# Side-chain swaps in a nanobody against ribosomal protein uS10

The binder covers a patch of uS10 where a helix lies alongside a β-strand near the chain's end, with a neighbouring strand and short loops at the margins. The target is this small ribosomal subunit protein from Metakinetoplastina, and the binder is a nanobody with three binding loops, CDR1 to CDR3. Every structure here is computed, and every verdict on binding is a prediction drawn from the modelled interface, not a measurement.

Target sequence: MSAIVKKDAKGEETSQTHKIRITLSGRNPKAIEKVSSDLLTRAKDQQIKVRGPVRLPTRTLKITTRKTPCGNGTNTWDVYEMKIYKRVIDLFAQQEVVKSITAINIEAGVDVEVTVTDV

Starting nanobody: QVQLQESGGGLVQAGGSLRLSCAASGRSILLMDLGWYRQAPGKERELVATIDWERRIKYADSVRGRFTIARDNAKNTVYLQMNSLNPEDTAVYYCNAITLRLTGRPGDQYWGQGTQVTVSS

A model of the two together, with the target as the first chain:
Amino acid sequence: MSAIVKKDAKGEETSQTHKIRITLSGRNPKAIEKVSSDLLTRAKDQQIKVRGPVRLPTRTLKITTRKTPCGNGTNTWDVYEMKIYKRVIDLFAQQEVVKSITAINIEAGVDVEVTVTDV
Amino acid sequence: QVQLQESGGGLVQAGGSLRLSCAASGRSILLMDLGWYRQAPGKERELVATIDWERRIKYADSVRGRFTIARDNAKNTVYLQMNSLNPEDTAVYYCNAITLRLTGRPGDQYWGQGTQVTVSS
Repeated sequence: MSAIVKKDAKGEETSQTHKIRITLSGRNPKAIEKVSSDLLTRAKDQQIKVRGPVRLPTRTLKITTRKTPCGNGTNTWDVYEMKIYKRVIDLFAQQEVVKSITAINIEAGVDVEVTVTDV
Repeated sequence: QVQLQESGGGLVQAGGSLRLSCAASGRSILLMDLGWYRQAPGKERELVATIDWERRIKYADSVRGRFTIARDNAKNTVYLQMNSLNPEDTAVYYCNAITLRLTGRPGDQYWGQGTQVTVSS
């Protein structure tokens, strides 16, 4: 293979190190911390460079409803708040590592997105 | 966030070949699931082919053996090689990309604007 980037049989860039961003979000901060800790432990066990976790701004969603379904002329409203917590972990690793790192148990309610940020 | 731009469509005689390209910008396709869909006039959009981030491929029965999907992660591009075209392949072809999520919830979807393929008899 004479190219500057090694490829496997299907031309994947499997030997190149990428900045892989794992974005954790959800309503339960303890669940996010557990998933974050599990990911960091797996990364350390494989001697992978990591940055984070970095806390991103918490989003507050507000839902305002009328207290009386019939609309009886009182302007009484309920306000419900939901907080969405968000963390980012950056891994510096090859694509193949994503399979092994991401084979963790993910608690219900934690959304995990995996992206590459160095293109 | 991700922009997809298809090219390579056009008019071709039955039995001919075309190669569609879909160039992605804004984000790497490396960990994304990619696909091609098509929509003929008066019909619903239908799956043509998919290639996931692990390079596992699926084809619609109507194109199996004639079409080949491929991805070039270095060029941030996905391709559809269409051989042995017939008039029933006439449609607007759309590129699709889906982000990777580990929670079973579907990832975010991105669509191109489409490229017209017309196969004359």

Numbering runs sequentially along each chain, without an antibody scheme. Each variant is compared with the parent, the best design up to that point. Swapped residues always belong to the binder.

## Arg27→Gln, Leu102→Pro and Asp108→Arg

Arg27 in CDR1 rests on target Thr115. In CDR3, Leu102 touches target Thr102, Ile106, Val112 and Val114, with a backbone hydrogen bond to Val112, while Asp108 sits near the like-charged target Glu113.

Predicted outcome: a gain of affinity, making this the parent. Gln27 still touches Thr115, and Pro102, which has no backbone NH, gives up the hydrogen bond and Ile106. Arg108 forms a salt bridge with Glu113, as does binder Arg101. Turning repulsion into attraction is a plausible explanation, but no swap can take the credit alone.

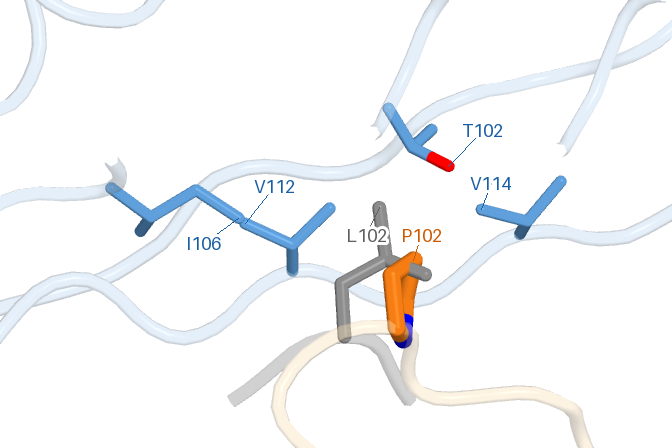
Leu102→Pro beside target Thr102, Ile106, Val112 and Val114, with the old side chain gray, the new one orange and target residues blue. Only one of the repeated predictions is pictured each time, with dashes for its possible hydrogen bonds; the text follows the consensus of the predictions, so the two can differ.

## Leu100→Arg

Leu100 in CDR3 lies against target Val114, and their backbones are hydrogen bonded.

The modelled result for binding is a loss relative to the parent, so leucine stays. Arg100 keeps both contacts, but binder Arg101 loses its salt bridge to Glu113. A charged side chain probably suits this greasy spot poorly.

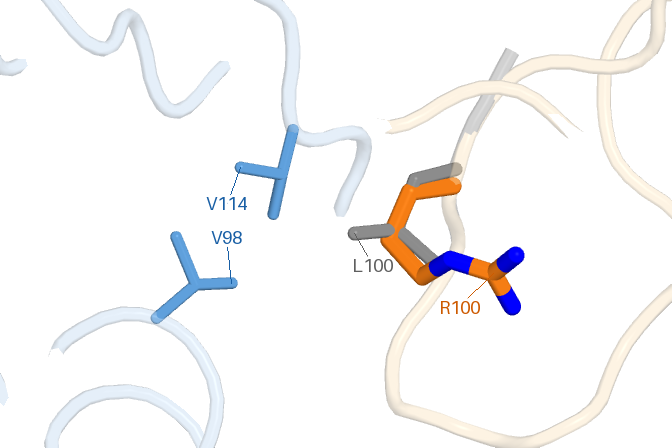
Leu100→Arg with target Val98 and Val114.

## Leu100→Tyr

The same leucine, whose only partner is target Val114, now gives way to an aromatic ring.

Think of this swap as a predicted upgrade to binding, and it is carried forward. Tyr100 preserves the Val114 contacts and also reaches Val98 on the target helix. The ring seems to span helix and strand, covering more nonpolar surface.

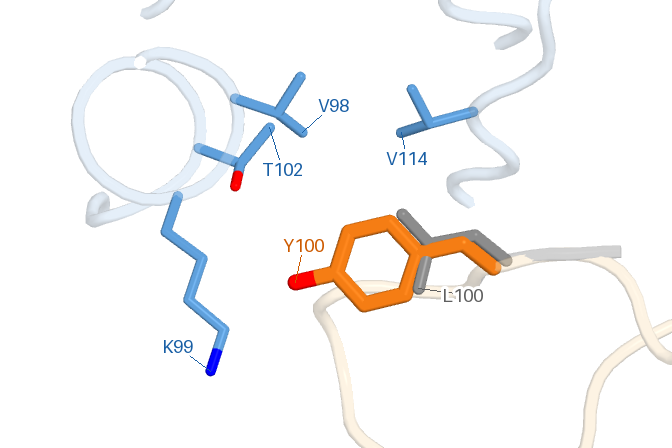
Leu100→Tyr with target Val98, Lys99, Thr102 and Val114.

## Trp53→Arg

Trp53 in CDR2 leans on Gln95 and Lys99 of the target helix, with a backbone hydrogen bond to Gln95.

When it comes to this swap, predicted binding gets much worse, and tryptophan stays. Arg53 finds no lasting partner, and the salt bridge from binder Arg101 to Glu113 disappears. The swap removes a broad ring and puts positive charge near Lys99, both likely costs.

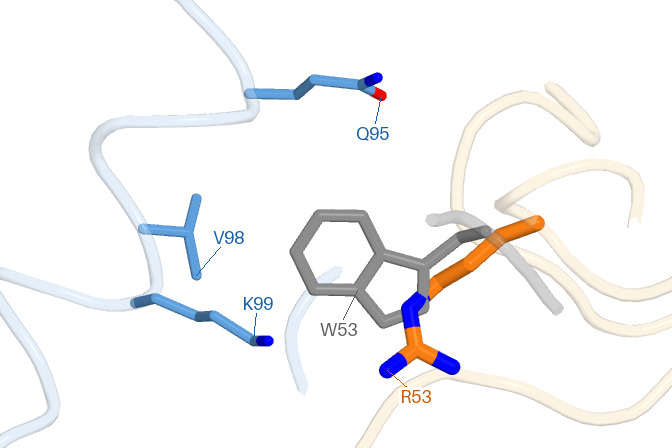
Trp53→Arg with target Gln95, Val98 and Lys99.

## Trp53→Tyr, Arg56→Tyr and Arg108→Asn

In the parent, Trp53 covers target Gln95 and Lys99, Arg56 in CDR2 sits near that lysine's like charge, and Arg108 pairs with target Glu113.

With these swaps, the computed interaction is severely undermined, and none is kept. The variant has no reliable bound arrangement, so there are no new contacts to read. A smaller ring and a forfeited salt bridge may outweigh any relief of repulsion, though their shares are unknown.

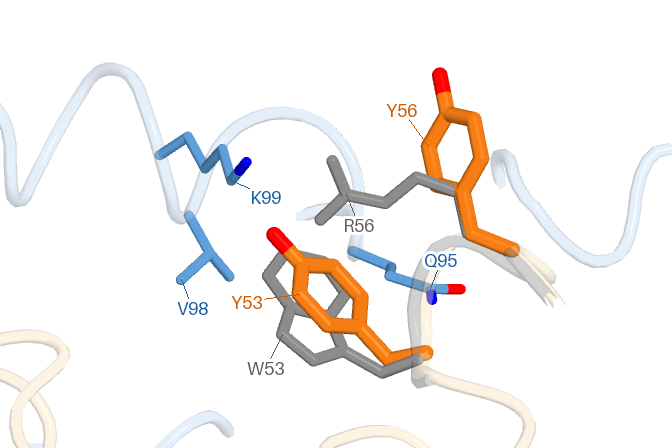
Trp53→Tyr and Arg56→Tyr laid onto the parent's pose, with target Gln95, Val98 and Lys99.

## Gln27→Arg, Tyr100→Leu and Arg108→Glu

Gln27 touches target Thr115, Tyr100 spans target Val98 and Val114, and Arg108 forms its salt bridge with target Glu113.

Predicted outcome: a large loss of affinity, leaving the parent in place. The nanobody cannot be placed with confidence. Glu108 would bring negative charge back toward Glu113, and leucine already looks inferior to tyrosine at position 100, so several costs may add up.

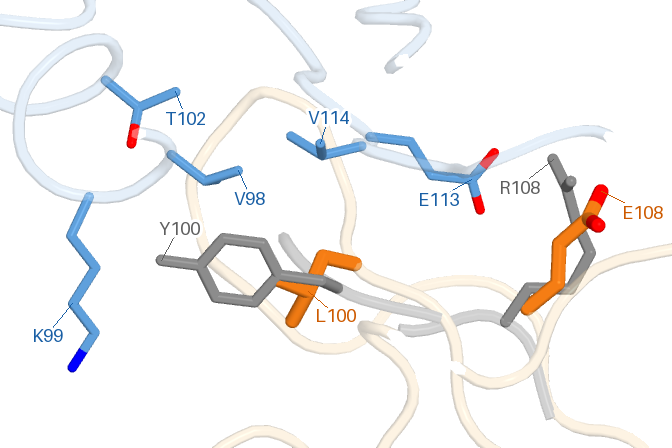
Tyr100→Leu and Arg108→Glu laid onto the parent's pose, with target Val98, Lys99, Thr102, Glu113 and Val114.

## Arg101→Gly

Arg101 in CDR3 lies across target Asp111 and Glu113, forming salt bridges with both.

For this variant, predicted binding falls far below the parent's, so arginine stays. No dependable pose emerges. Glycine removes the charge that complements this acidic stretch of strand, and it may also loosen the loop.

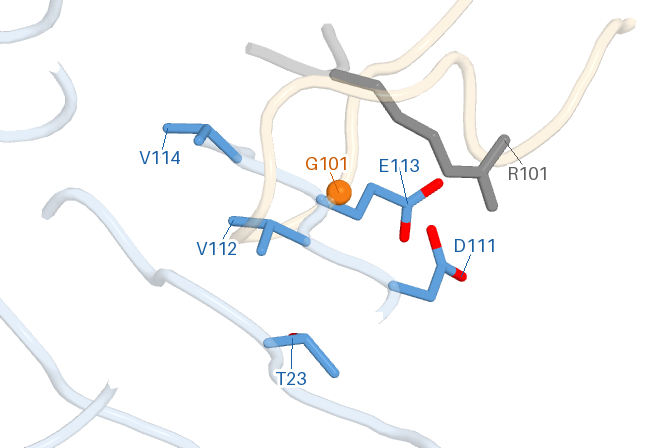
Arg101→Gly laid onto the parent's pose, with target Thr23, Asp111, Val112, Glu113 and Val114.

## Leu31→Ile

Leu31 in CDR1 nestles among target Gln95, Val98, Val114 and Val116.

This swap counts as a predicted upgrade and joins the parent. Ile31 lets go of Val98, keeps the other partners and reaches Ile20 on the neighbouring target strand. The two side chains are isomers, so the gain probably comes from shape, with isoleucine's earlier branch fitting this hollow better.

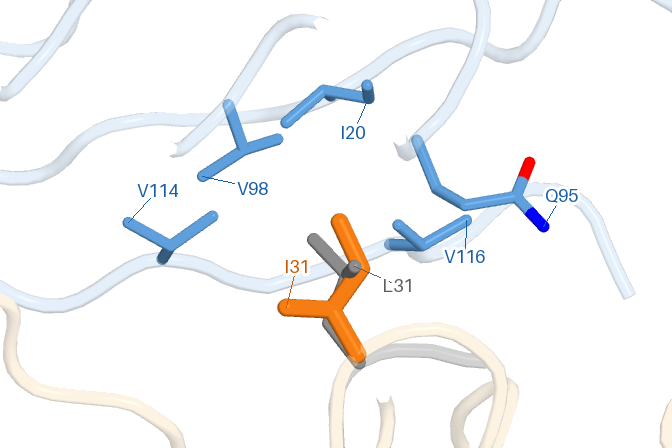
Leu31→Ile with target Ile20, Gln95, Val98, Val114 and Val116.

## Thr99→Lys

Binder Thr99 in CDR3 touches target Glu113 and makes a hydrogen bond to it.

Here, modelled binding gets much worse, and threonine stays. Lys99 of the binder does form a salt bridge with Glu113 and touches Thr115, but binder Arg108 loses its own bridge. The lysine seems to compete for an acid that is already well served, so an added charge need not add attraction.

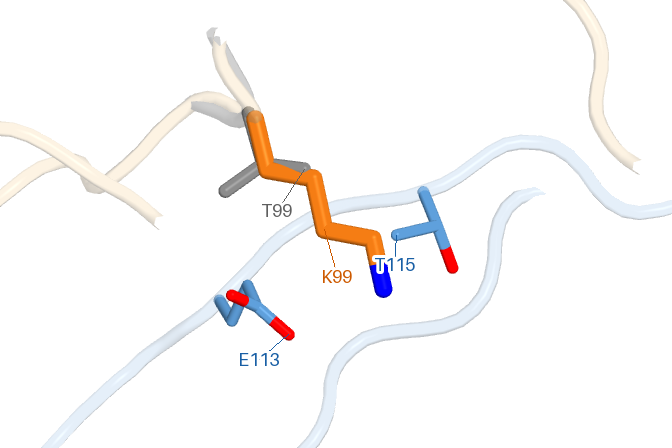
Thr99→Lys with target Glu113 and Thr115.

## Leu30→Ile

Leu30 in CDR1 sits against target His18, Gln95 and Val116.

With this swap, the predicted interaction is essentially undisturbed, and the parent keeps leucine. Ile30 has the same partners, and a salt bridge appears between binder Arg55 and target Glu13 without evident benefit. This site apparently accepts either branching pattern.

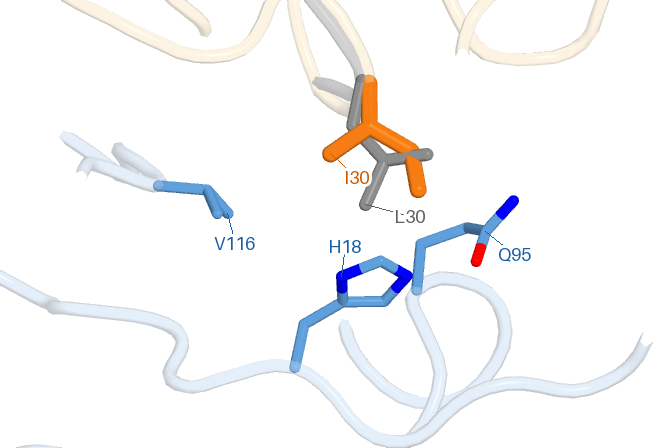
Leu30→Ile with target His18, Gln95 and Val116.

## Tyr100→His

Tyr100 touches target Val98 and Val114, with a backbone hydrogen bond to the latter.

Predicted outcome: a loss of affinity, so tyrosine stays. His100 holds on to Val114 but no longer reaches Val98. Its smaller, more polar ring supports the inference that tyrosine helps by covering both valines.

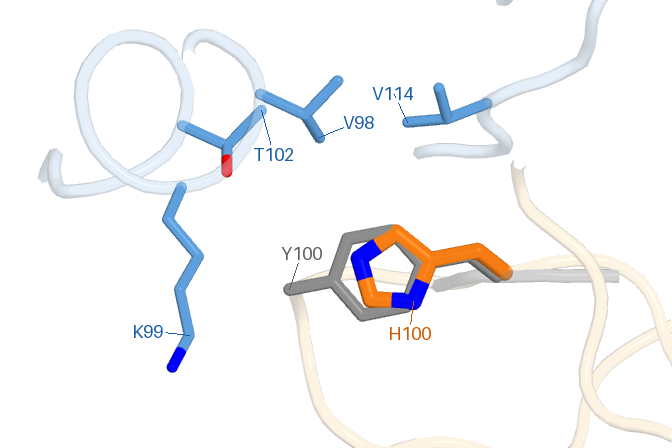
Tyr100→His with target Val98, Lys99, Thr102 and Val114.

## Ser28→Leu, Leu30→Phe and Arg108→Thr

Ser28 in CDR1 touches target Val116 and hydrogen bonds to it, backbone to backbone. Leu30 meets target His18, Gln95 and Val116, and Arg108 pairs with target Glu113.

The computed result for binding is a loss relative to the parent, which stands. Leu28 adds His18 and Thr117, Phe30 trades His18 for Val98, and Thr108 replaces the salt bridge with hydrogen bonding. Although CDR3 gains some contacts, binder Ile31 loses Ile20, Gln95 and Val114. Bulkier neighbours may lift it from its hollow, but the swaps cannot be separated.

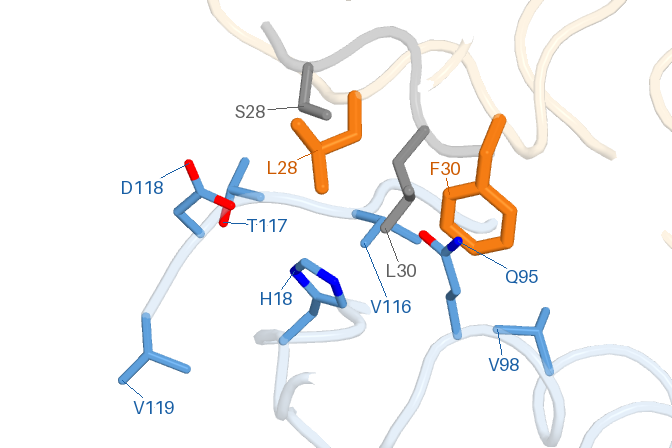
Ser28→Leu and Leu30→Phe with target His18, Gln95, Val98, Val116, Thr117, Asp118 and Val119.

## Gln27→Arg, Tyr100→Leu and Pro102→Leu

These swaps restore starting residues. Gln27 touches target Thr115, Tyr100 covers target Val98 and Val114, and Pro102 meets target Thr102, Val112 and Val114.

Think of the set as a steep predicted downgrade, which is not kept. Arg27 retains Thr115 and Leu102 regains Ile106 and the Val112 hydrogen bond, but Leu100 misses Val98, and binder Ser28 loses its backbone bond to Val116. Losing tyrosine probably explains part of the drop, while the effects of positions 27 and 102 remain unresolved.

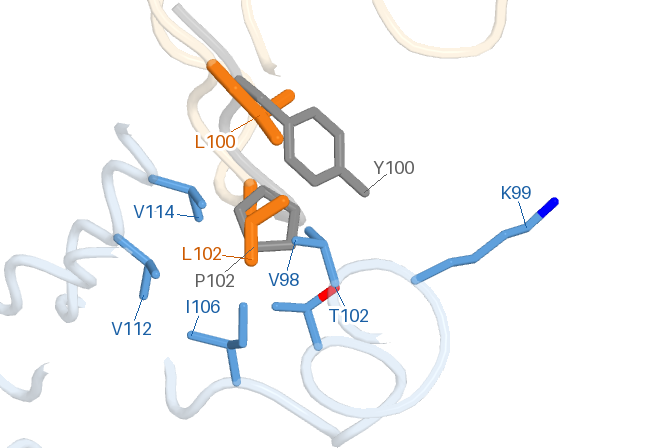
Pro102→Leu and Tyr100→Leu with target Val98, Lys99, Thr102, Ile106, Val112 and Val114.

## Ser28→Phe

Ser28 lies close against target Val116, their backbones joined by a hydrogen bond.

When it comes to this swap, predicted binding gets far worse, and serine stays. The model yields no trustworthy placement. Leucine preserved the backbone bond here, so some extra bulk fits, but a rigid ring may be too much.

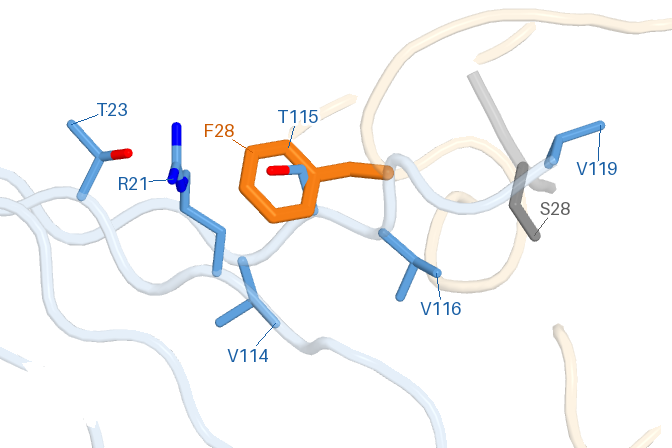
Ser28→Phe laid onto the parent's pose, with target Arg21, Thr23, Val114, Thr115, Val116 and Val119.

## Leu30→Tyr

Leu30 again starts out against target His18, Gln95 and Val116.

Due to this swap, the modelled interaction is undermined, so leucine remains. Tyr30 keeps Gln95 but leaves His18 and Val116 for Glu96, while binder Ile31 loses Ile20 and Gln95. As in the Phe30 variant, a ring here seems to unsettle its neighbour.

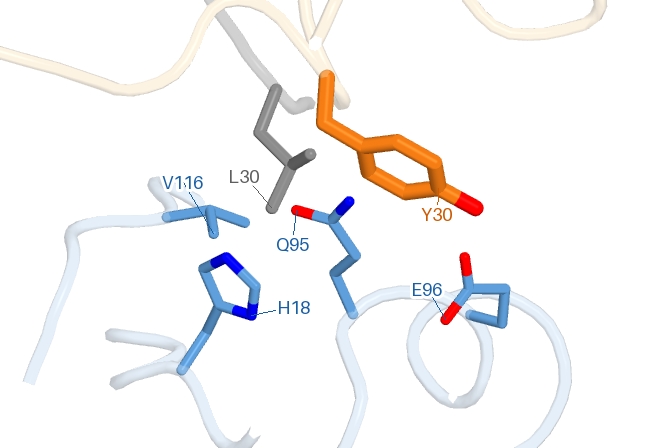
Leu30→Tyr with target His18, Gln95, Glu96 and Val116.

## Ile31→Ser

Ile31 occupies the hollow lined by target Ile20, Gln95, Val114 and Val116.

Predicted outcome: a large loss of affinity, and isoleucine stays. No convincing complex is obtained. Small, polar serine would probably leave this largely hydrophobic space unfilled.

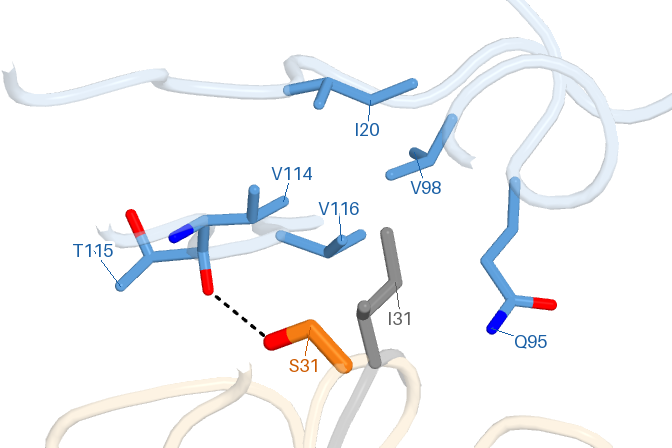
Ile31→Ser laid onto the parent's pose, with target Ile20, Gln95, Val98, Val114, Thr115 and Val116.

## What this target wants from a binder

The best design carries Arg27→Gln, Leu31→Ile, Leu100→Tyr, Leu102→Pro and Asp108→Arg. It is predicted to bind far better than the start, with a confidently modelled interface.

Final nanobody: QVQLQESGGGLVQAGGSLRLSCAASGQSILIMDLGWYRQAPGKERELVATIDWERRIKYADSVRGRFTIARDNAKNTVYLQMNSLNPEDTAVYYCNAITYRPTGRPGRQYWGQGTQVTVSS

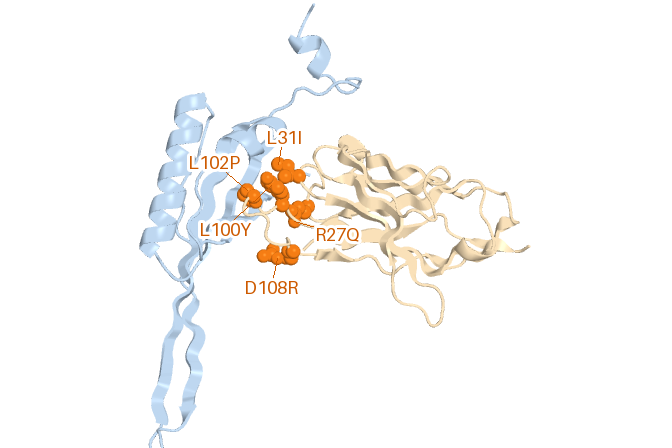
The final complex, with the target pale blue, the binder pale orange and side chains that differ from the start as orange spheres.

The predictions favor hydrophobic cover between the target's helix and strands: binder Ile31 against target Ile20, Val114 and Val116, Tyr100 across target Val98 and Val114, and Trp53 over target Gln95, Val98 and Lys99. They also favor a small residue at binder position 28 and leucine or isoleucine at 30. Backbone hydrogen bonds from binder positions 28 and 100 hold target Val116 and Val114.

For the target's acidic Asp111 and Glu113, the predictions favor binder Arg101, with neutral Thr99 nearby. Arg108 fits that chemistry too, although, like Gln27 and Pro102, it is never tested alone.

The swaps to avoid, by these predictions, put rings at binder positions 28 or 30, positive charge at 53, 99 or 100, histidine at 100, serine at 31 or glycine at 101.